Nanobody variants against a RelE/ParE family toxin

The target is a type II toxin-antitoxin system RelE/ParE family toxin: MGYSVRFTQYARNDLARLYDWLLQRAESGFTVVERALQAIRDGVTVLALAPLSCRKAVPADPFLRELVIGFGASGYVLLFEVESNQVVTVLAVRHQREDDYH

The starting binder is a nanobody: EVQLVESGGGLVQPGGSLTLSCAASGFSFSFLALAWYRQAPGKKRELVAGIDSGGSTDYADSVKGRFTISRDNAKNSVYLQMNSLRAEDTAVYYCAASWDLGAVPEEYNYWGQGTLVTVSS

The predicted pose of the binder on its target:
């Protein structure tokens, strides 16, 4: 019992960029890349179980939400939409530091 | 970056067999979902077979019982065993990959260059 989670093409492209970024910085070995991917997998499990417990992305839309995934000194943010019929659609994935430029 | 290189294409007679291989570079191969696609001249590219990071497989109806996808994580490779080949199997075959994050990918992010399979008398 829970939500079916899917990723848009845009969100999957975000994941590819984040992976490439992690590979460029894999100075500590490959385990950090694998731990980051696992952290995101674990976040998908949260979305499948309790997506409405996540913070709203904007105040006006109770179904547009964000999941913050902590990882090391930073983390990842999954922007997602809760749809009818227990579907969660991940619209974008960003590294938390990308947002910190502002 | 994940890079994919296909091999094993060639000319084969109807009813014959062929094994396609796809070698992946990069790290964390065991986290990938992998697939084989094909594109015949003048047609859209179509899914042939997929295998997720846990080894679960899916096949297009047109190839079920004839084709088998498998993966070897120790060799960073995915394979397509093609048996009972038919003329309609003639196509360029592409290896594709995407990160398996616990949801079925609708599209794949990484693609190989393709390998040609020709089934002809």
């Amino acid at each position: 019992m829970g939500y079916s989670v899917r990723f848009t093409q845009y969100a999957r492209n975000d994941l590819a960029r984040l992976y490439d970024w992690l590979l460029q910085r894999a100075e500590s070995g490959f385990t950090v890349v694998e731990r980051a991917l696992q952290a995101i997998r674990d976040g998908v499990t949260v979305l499948a179980l309790a997506p409405l417990s996540c913070r709203k992305a904007v105040p006006a839309d109770p179904f547009l939400r964000e999941l913050v995934i902590g990882f090391g000194a930073s983390g990842y943010v999954l922007l997602f939409e809760v749809e009818s019929n227990q579907v969660v659609t991940v619209l974008a994935v960003r590294h938390q530091r990308e947002d910190d430029y502002h | 970056e994940v890079q994919l290189v296909e091999s094993g294409g060639g000319l084969v007679q109807p009813g014959g067999s062929l094994t396609l291989s796809c070698a992946a570079s990069g790290f964390s191969f065991s986290f990938l979902a992998l697939a084989w696609y094909r594109q015949a001249p003048g047609k859209k590219r179509e899914l042939v077979a997929g295998i997720d990071s846990g080894g679960s497989t899916d096949y297009a109806d047109s190839v079920k019982g004839r084709f088998t996808i498998s993966r070897d994580n120790a060799k960073n490779s995915v394979y397509l065993q093609m048996n009972s080949l038919r003329a309609e199997d003639t196509a360029v075959y592409y290896c594709a990959a995407s990160w398996d994050l616990g949801a079925v990918p609708e599209e794949y992010n990484y693609w190989g260059q393709g390998t040609l399979v020709t089934v002809s008398s």

The site spans two helical stretches of the target, including R12, Y19, L37 and R41, and a strand from S4 to F7. The nanobody initially meets it mainly through CDR1 and CDR3. Numbering runs sequentially along each chain, without an antibody scheme. All structures and binding effects here are computed, and however plausible, none has been measured.

What do F27->V and S28->E do in CDR1? F27 rests on target L23 and F30 and makes a backbone hydrogen bond to Y19, while binder S28 touches target E34. The variant ranks worse, so the start remains the working design. No reliable pose emerges, though losing the ring or placing an acid near target E34 could be responsible.

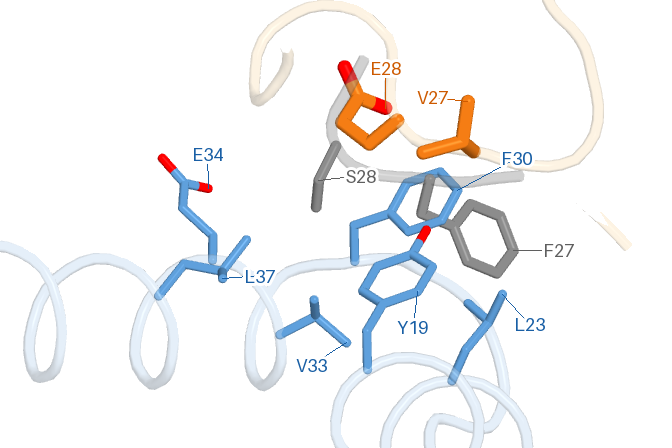
F27->V and S28->E near target Y19, F30 and E34, with old side chains gray, new ones orange and target residues blue. These views use one predicted model apiece and draw its polar contacts as dashes; a bond that most other predictions lack is treated as absent in the text.

How do N109->P and Y110->K fare in CDR3? N109 touches target R12 and hydrogen bonds to N13, and binder Y110 grazes target A16, Y19 and D20. Predicted binding is weaker. The binder cannot be placed with confidence, so a cost from proline's rigidity or the lost ring is only a guess.

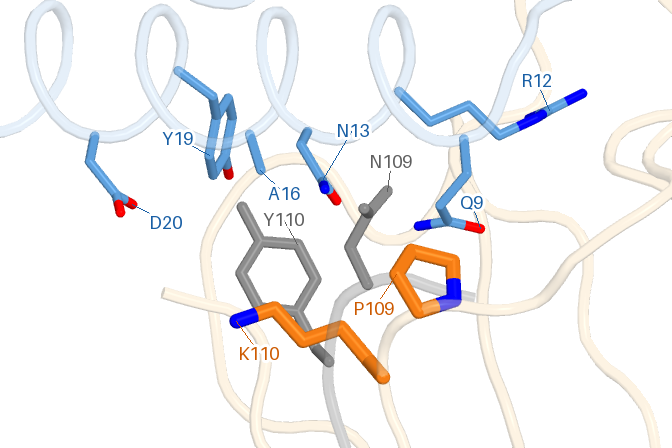
N109->P and Y110->K beside target R12, N13, A16 and D20.

What about S28->V in CDR1 with P105->D in CDR3? S28 lies against target E34, and P105 hardly reaches target R12. This variant ranks far better and becomes the working design. V28 packs against target V33, E34 and L37, D105 meets target R6, and binder V104 gains a backbone-to-backbone hydrogen bond with target V5. Hydrophobic packing and an acid near arginine may both help, but their shares cannot be separated.

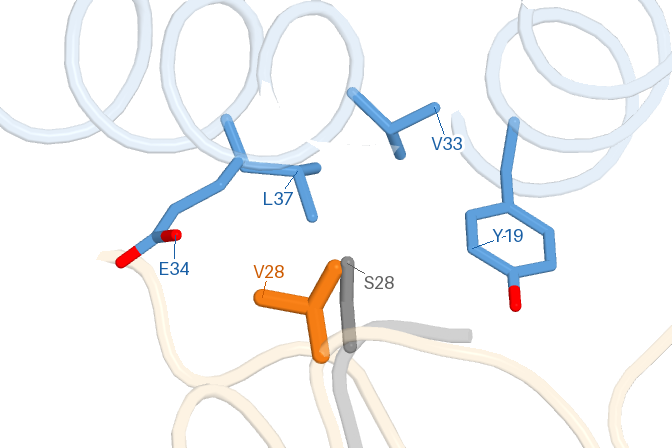
S28->V with target V33, E34 and L37.

What follows from W99->P and E107->N in CDR3? Both old residues make backbone hydrogen bonds to target R12, and the tryptophan also covers target Y19 and L37. The pair ranks worse. P99 keeps only target Y19, while N107 touches target R12 without the bond. Losing the large ring probably contributes.

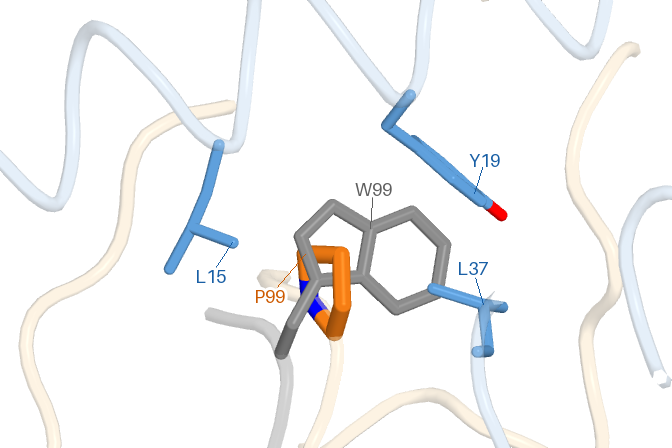
W99->P with target L15, Y19 and L37.

Does S98->M matter, at a CDR3 serine that only brushes target R12? Predicted binding is stronger, and the edit is kept. M98 lies against that arginine, binder D105 gains contact with target F7, and binder E107 with target T8 and Q9. The longer nonpolar side chain may help settle the loop.

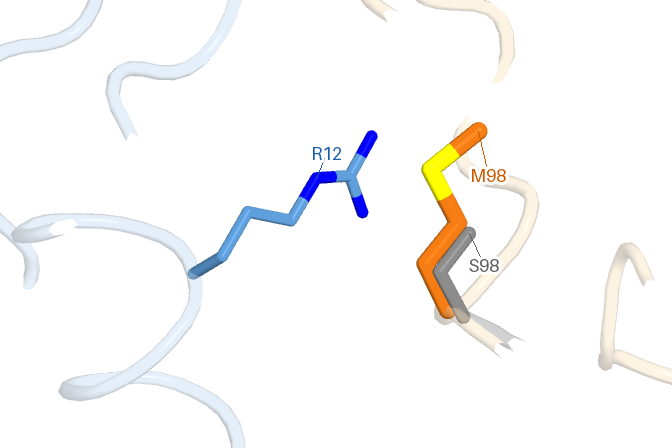
S98->M beside target R12.

How do L101->T and V104->I compare in CDR3? L101 contacts target F7, L15 and R41, while V104 touches target S4 and pairs with the backbone of V5. The variant ranks far worse. I104 preserves the valine's contacts, but T101 touches only target F7 and I40, and binder V2 and F27 lose interactions with target Y19. Threonine may be too small and polar here, though neither edit is tested alone.

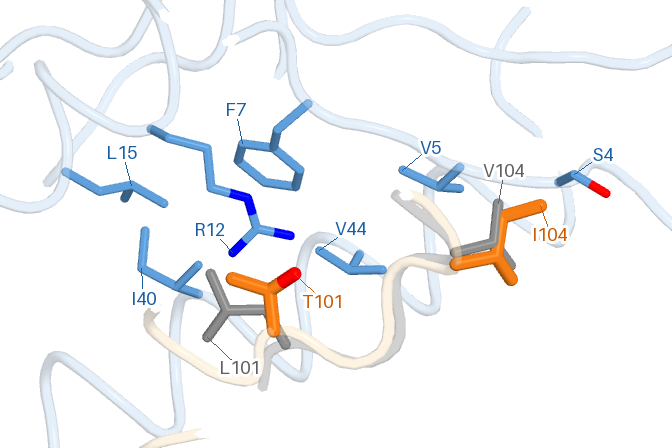
L101->T and V104->I among target S4, V5, F7, L15 and I40.

What happens with S53->T in CDR2, where the serine just reaches target R41? Predicted binding is much weaker. Threonine's contact is equally marginal, yet binder M98 and W99 lose interactions with target R12, and L101 leaves target F7. The local contacts do not explain so large an effect.

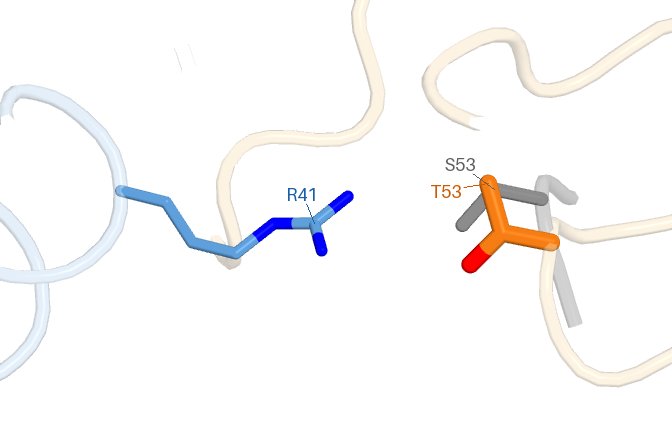
S53->T beside target R41.

And G102->R, at a CDR3 glycine that skims target V44? It ranks far worse. The arginine only grazes target V44 and T45, while binder E1 loses its bond to target D20 and binder F27 its hold on target Y19 and L23. The loop may need glycine's flexibility or small size.

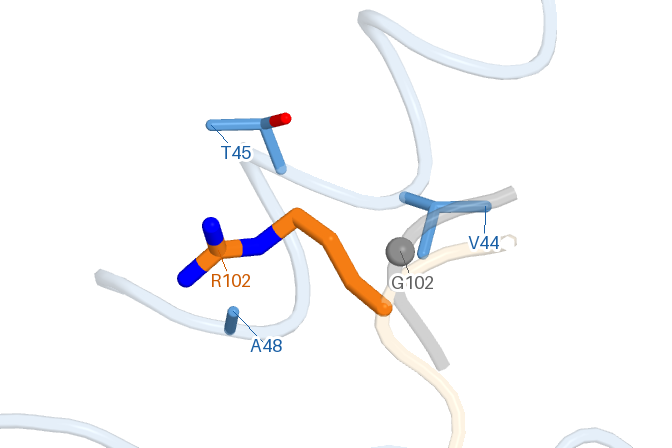
G102->R near target V44, T45 and A48.

What comes of F27->I with L101->W? F27 engages target Y19, L23 and F30, and L101 sits against target F7, L15 and R41. Predicted binding weakens. I27 touches only target Y19. W101 trades target R41 for L37 and I40, and binder F31 loses target E34. The bulkier ring may shift the binder, although the CDR1 edit could also be the cause.

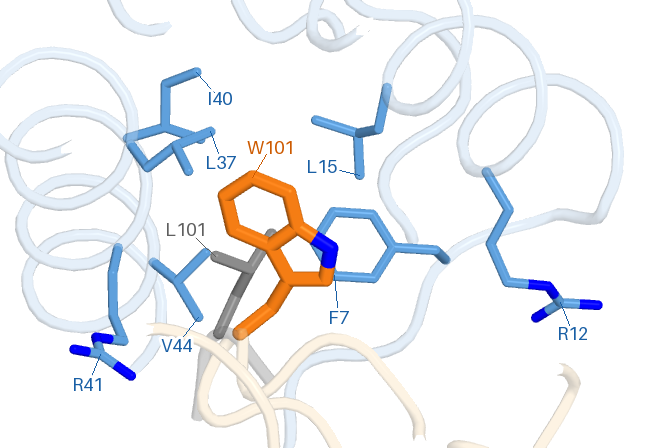
L101->W among target F7, L15, L37, I40 and R41.

Where does E107->I rank, given that the glutamate lies on target T8 and Q9? It ranks better and joins the working design. Isoleucine keeps both contacts and adds target R12, perhaps because a nonpolar side chain suits the carbon-rich parts of these polar residues. CDR1 also adjusts, with G26 and V28 replacing F27 in backbone bonding to target Y19.

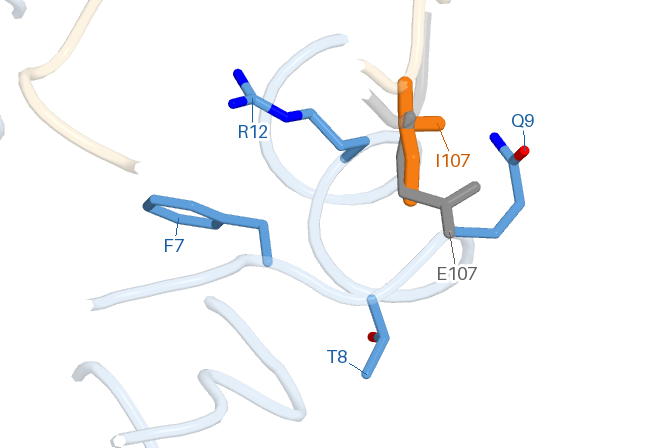
E107->I with target T8, Q9 and R12.

What is the effect of W99->F and N109->D? W99 covers target Y19 and L37 and bonds to R12, which binder N109 also touches. The variant ranks worse. F99 retains the packing without the bond, and D109 forms a salt bridge with target R12 as binder D105 loses its own. The two acids may compete for one arginine.

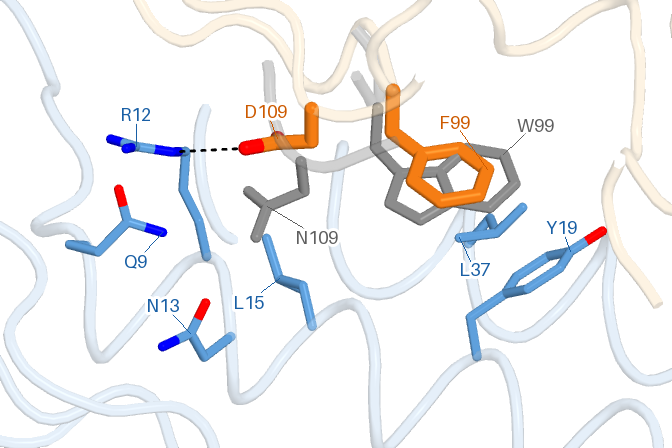
W99->F and N109->D with target R12, Y19 and L37.

How does I107->Y do, replacing a side chain that rests on target T8, Q9 and R12? Predicted binding is about the same, so isoleucine stays. Tyrosine contacts target F7, T8 and Q9, suggesting that either a branched or an aromatic side chain can cover this patch.

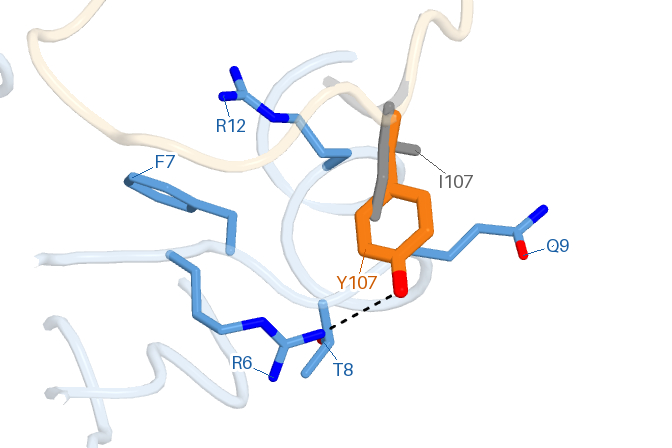
I107->Y with target F7, T8, Q9 and R12.

What does W99->P do by itself? The tryptophan still spans target Y19 and L37, with a backbone bond to R12. This variant ranks far worse. Proline keeps that bond and the target Y19 contact but loses L37, while binder V2 and G26 let go of target Y19. Lost reach between the helices, or a stiffer backbone, is the likely cost.

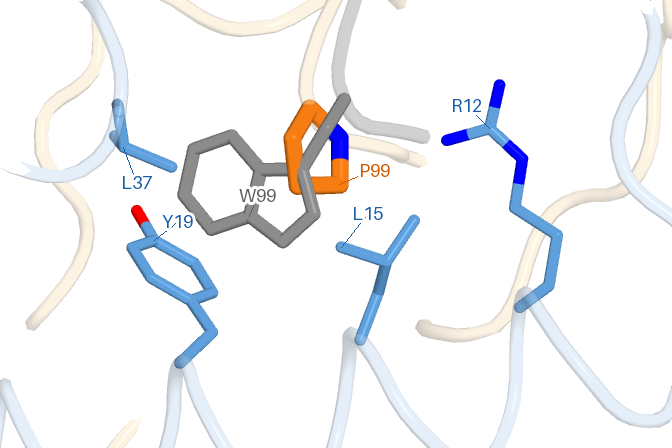
W99->P with target R12, Y19 and L37.

What about A103->D, where the CDR3 alanine sits on target F7? Predicted binding is weaker. Aspartate keeps that contact and adds a salt bridge to target R12, so the contacts alone do not explain the result. Burying a charge beside an aromatic ring may cost more than the bridge returns.

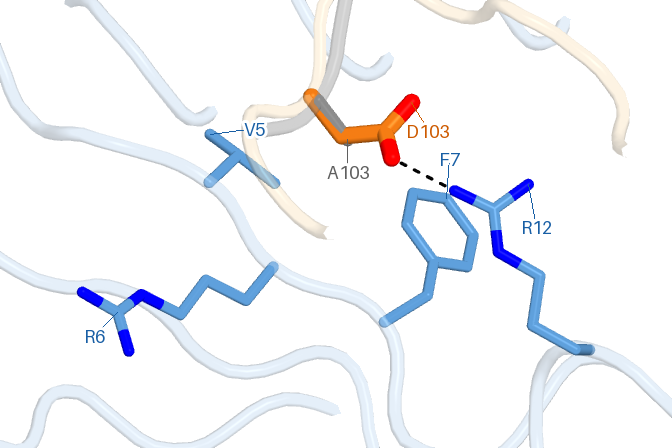
A103->D beside target F7 and R12.

How do V104->P and N109->D fare together? V104 touches target S4 and bonds to the backbone of V5, while N109 leans on target R12. Predicted binding is far weaker. D109 bridges to target R12, but P104 scarcely meets target V5, and binder D105 loses target R6 and F7. Proline has no backbone NH to donate, which plausibly breaks the strand pairing, though its effect is not isolated.

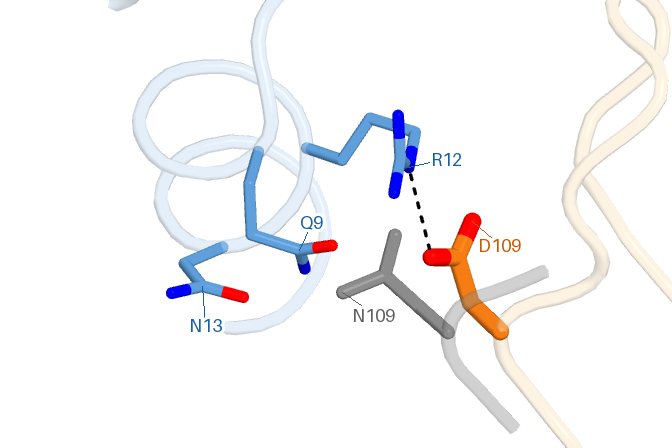
N109->D with target Q9, R12 and N13.

What does S53->T do in the present working design, where the serine still only brushes target R41? The ranking is essentially unchanged, and serine stays. Threonine makes the same faint contact, and nothing is lost elsewhere. Its earlier penalty may therefore reflect the surrounding sequence or variability in the prediction.

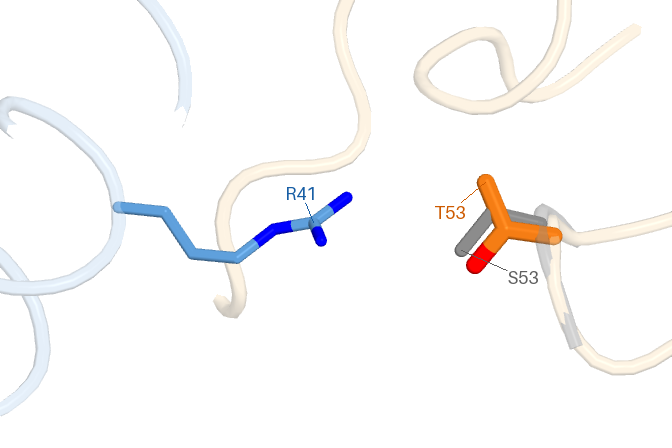
S53->T next to target R41.

What results from G26->I in CDR1 and A103->G in CDR3? G26 makes a backbone bond to target Y19, and A103 contacts target F7. The pair ranks worse. I26 packs against target Y19, but neither it nor binder V28 bonds to that residue, and G103 only grazes target V5, F7 and V44. Either a rearranged CDR1 or the missing methyl group could account for this.

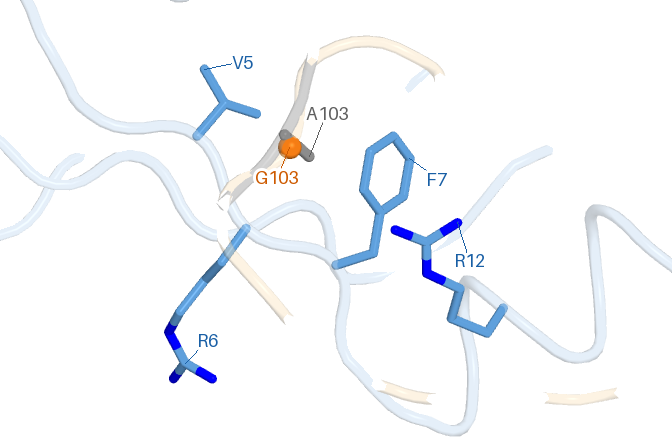
A103->G with target V5, F7 and R12.

The best design overall carries S28->V, S98->M, P105->D and E107->I, ranks far better than the start and has a confidently predicted interface: EVQLVESGGGLVQPGGSLTLSCAASGFVFSFLALAWYRQAPGKKRELVAGIDSGGSTDYADSVKGRFTISRDNAKNSVYLQMNSLRAEDTAVYYCAAMWDLGAVDEIYNYWGQGTLVTVSS

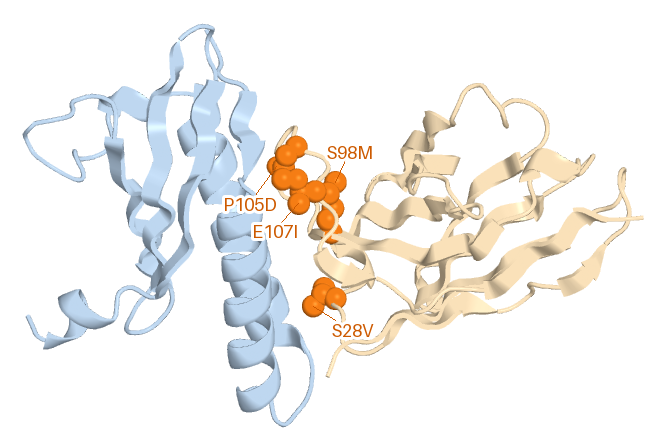
The final complex, with the target pale blue, the binder pale orange and side chains that differ from the start as orange spheres.

What, then, does this target want from a binder? On its helices, the predictions favor hydrophobic cover: binder V28 on target F30, V33, E34 and L37, binder F31 along target E34 to R41, a large ring at binder 99 across target Y19 and L37, and leucine at binder 101 against target L15 and R41. Backbone hydrogen bonds to target Y19, R12 and R41 accompany this packing.

Toward the strand, they favor alanine at binder 103, a residue at 104 able to pair with the backbone of target V5, and aspartate at binder 105 near target R6 and R12. Isoleucine or tyrosine suits binder 107. Methionine is preferred to serine at binder 98, though it is not a main contact in the final model.

The predictions disfavor proline at binder 99, arginine in place of G102 and aspartate at 103. Paired edits also caution against proline at binder 104 or 109 and against resizing L101. A new salt bridge is no guarantee, since every variant that reaches target R12 with an acid at binder 103 or 109 ranks worse.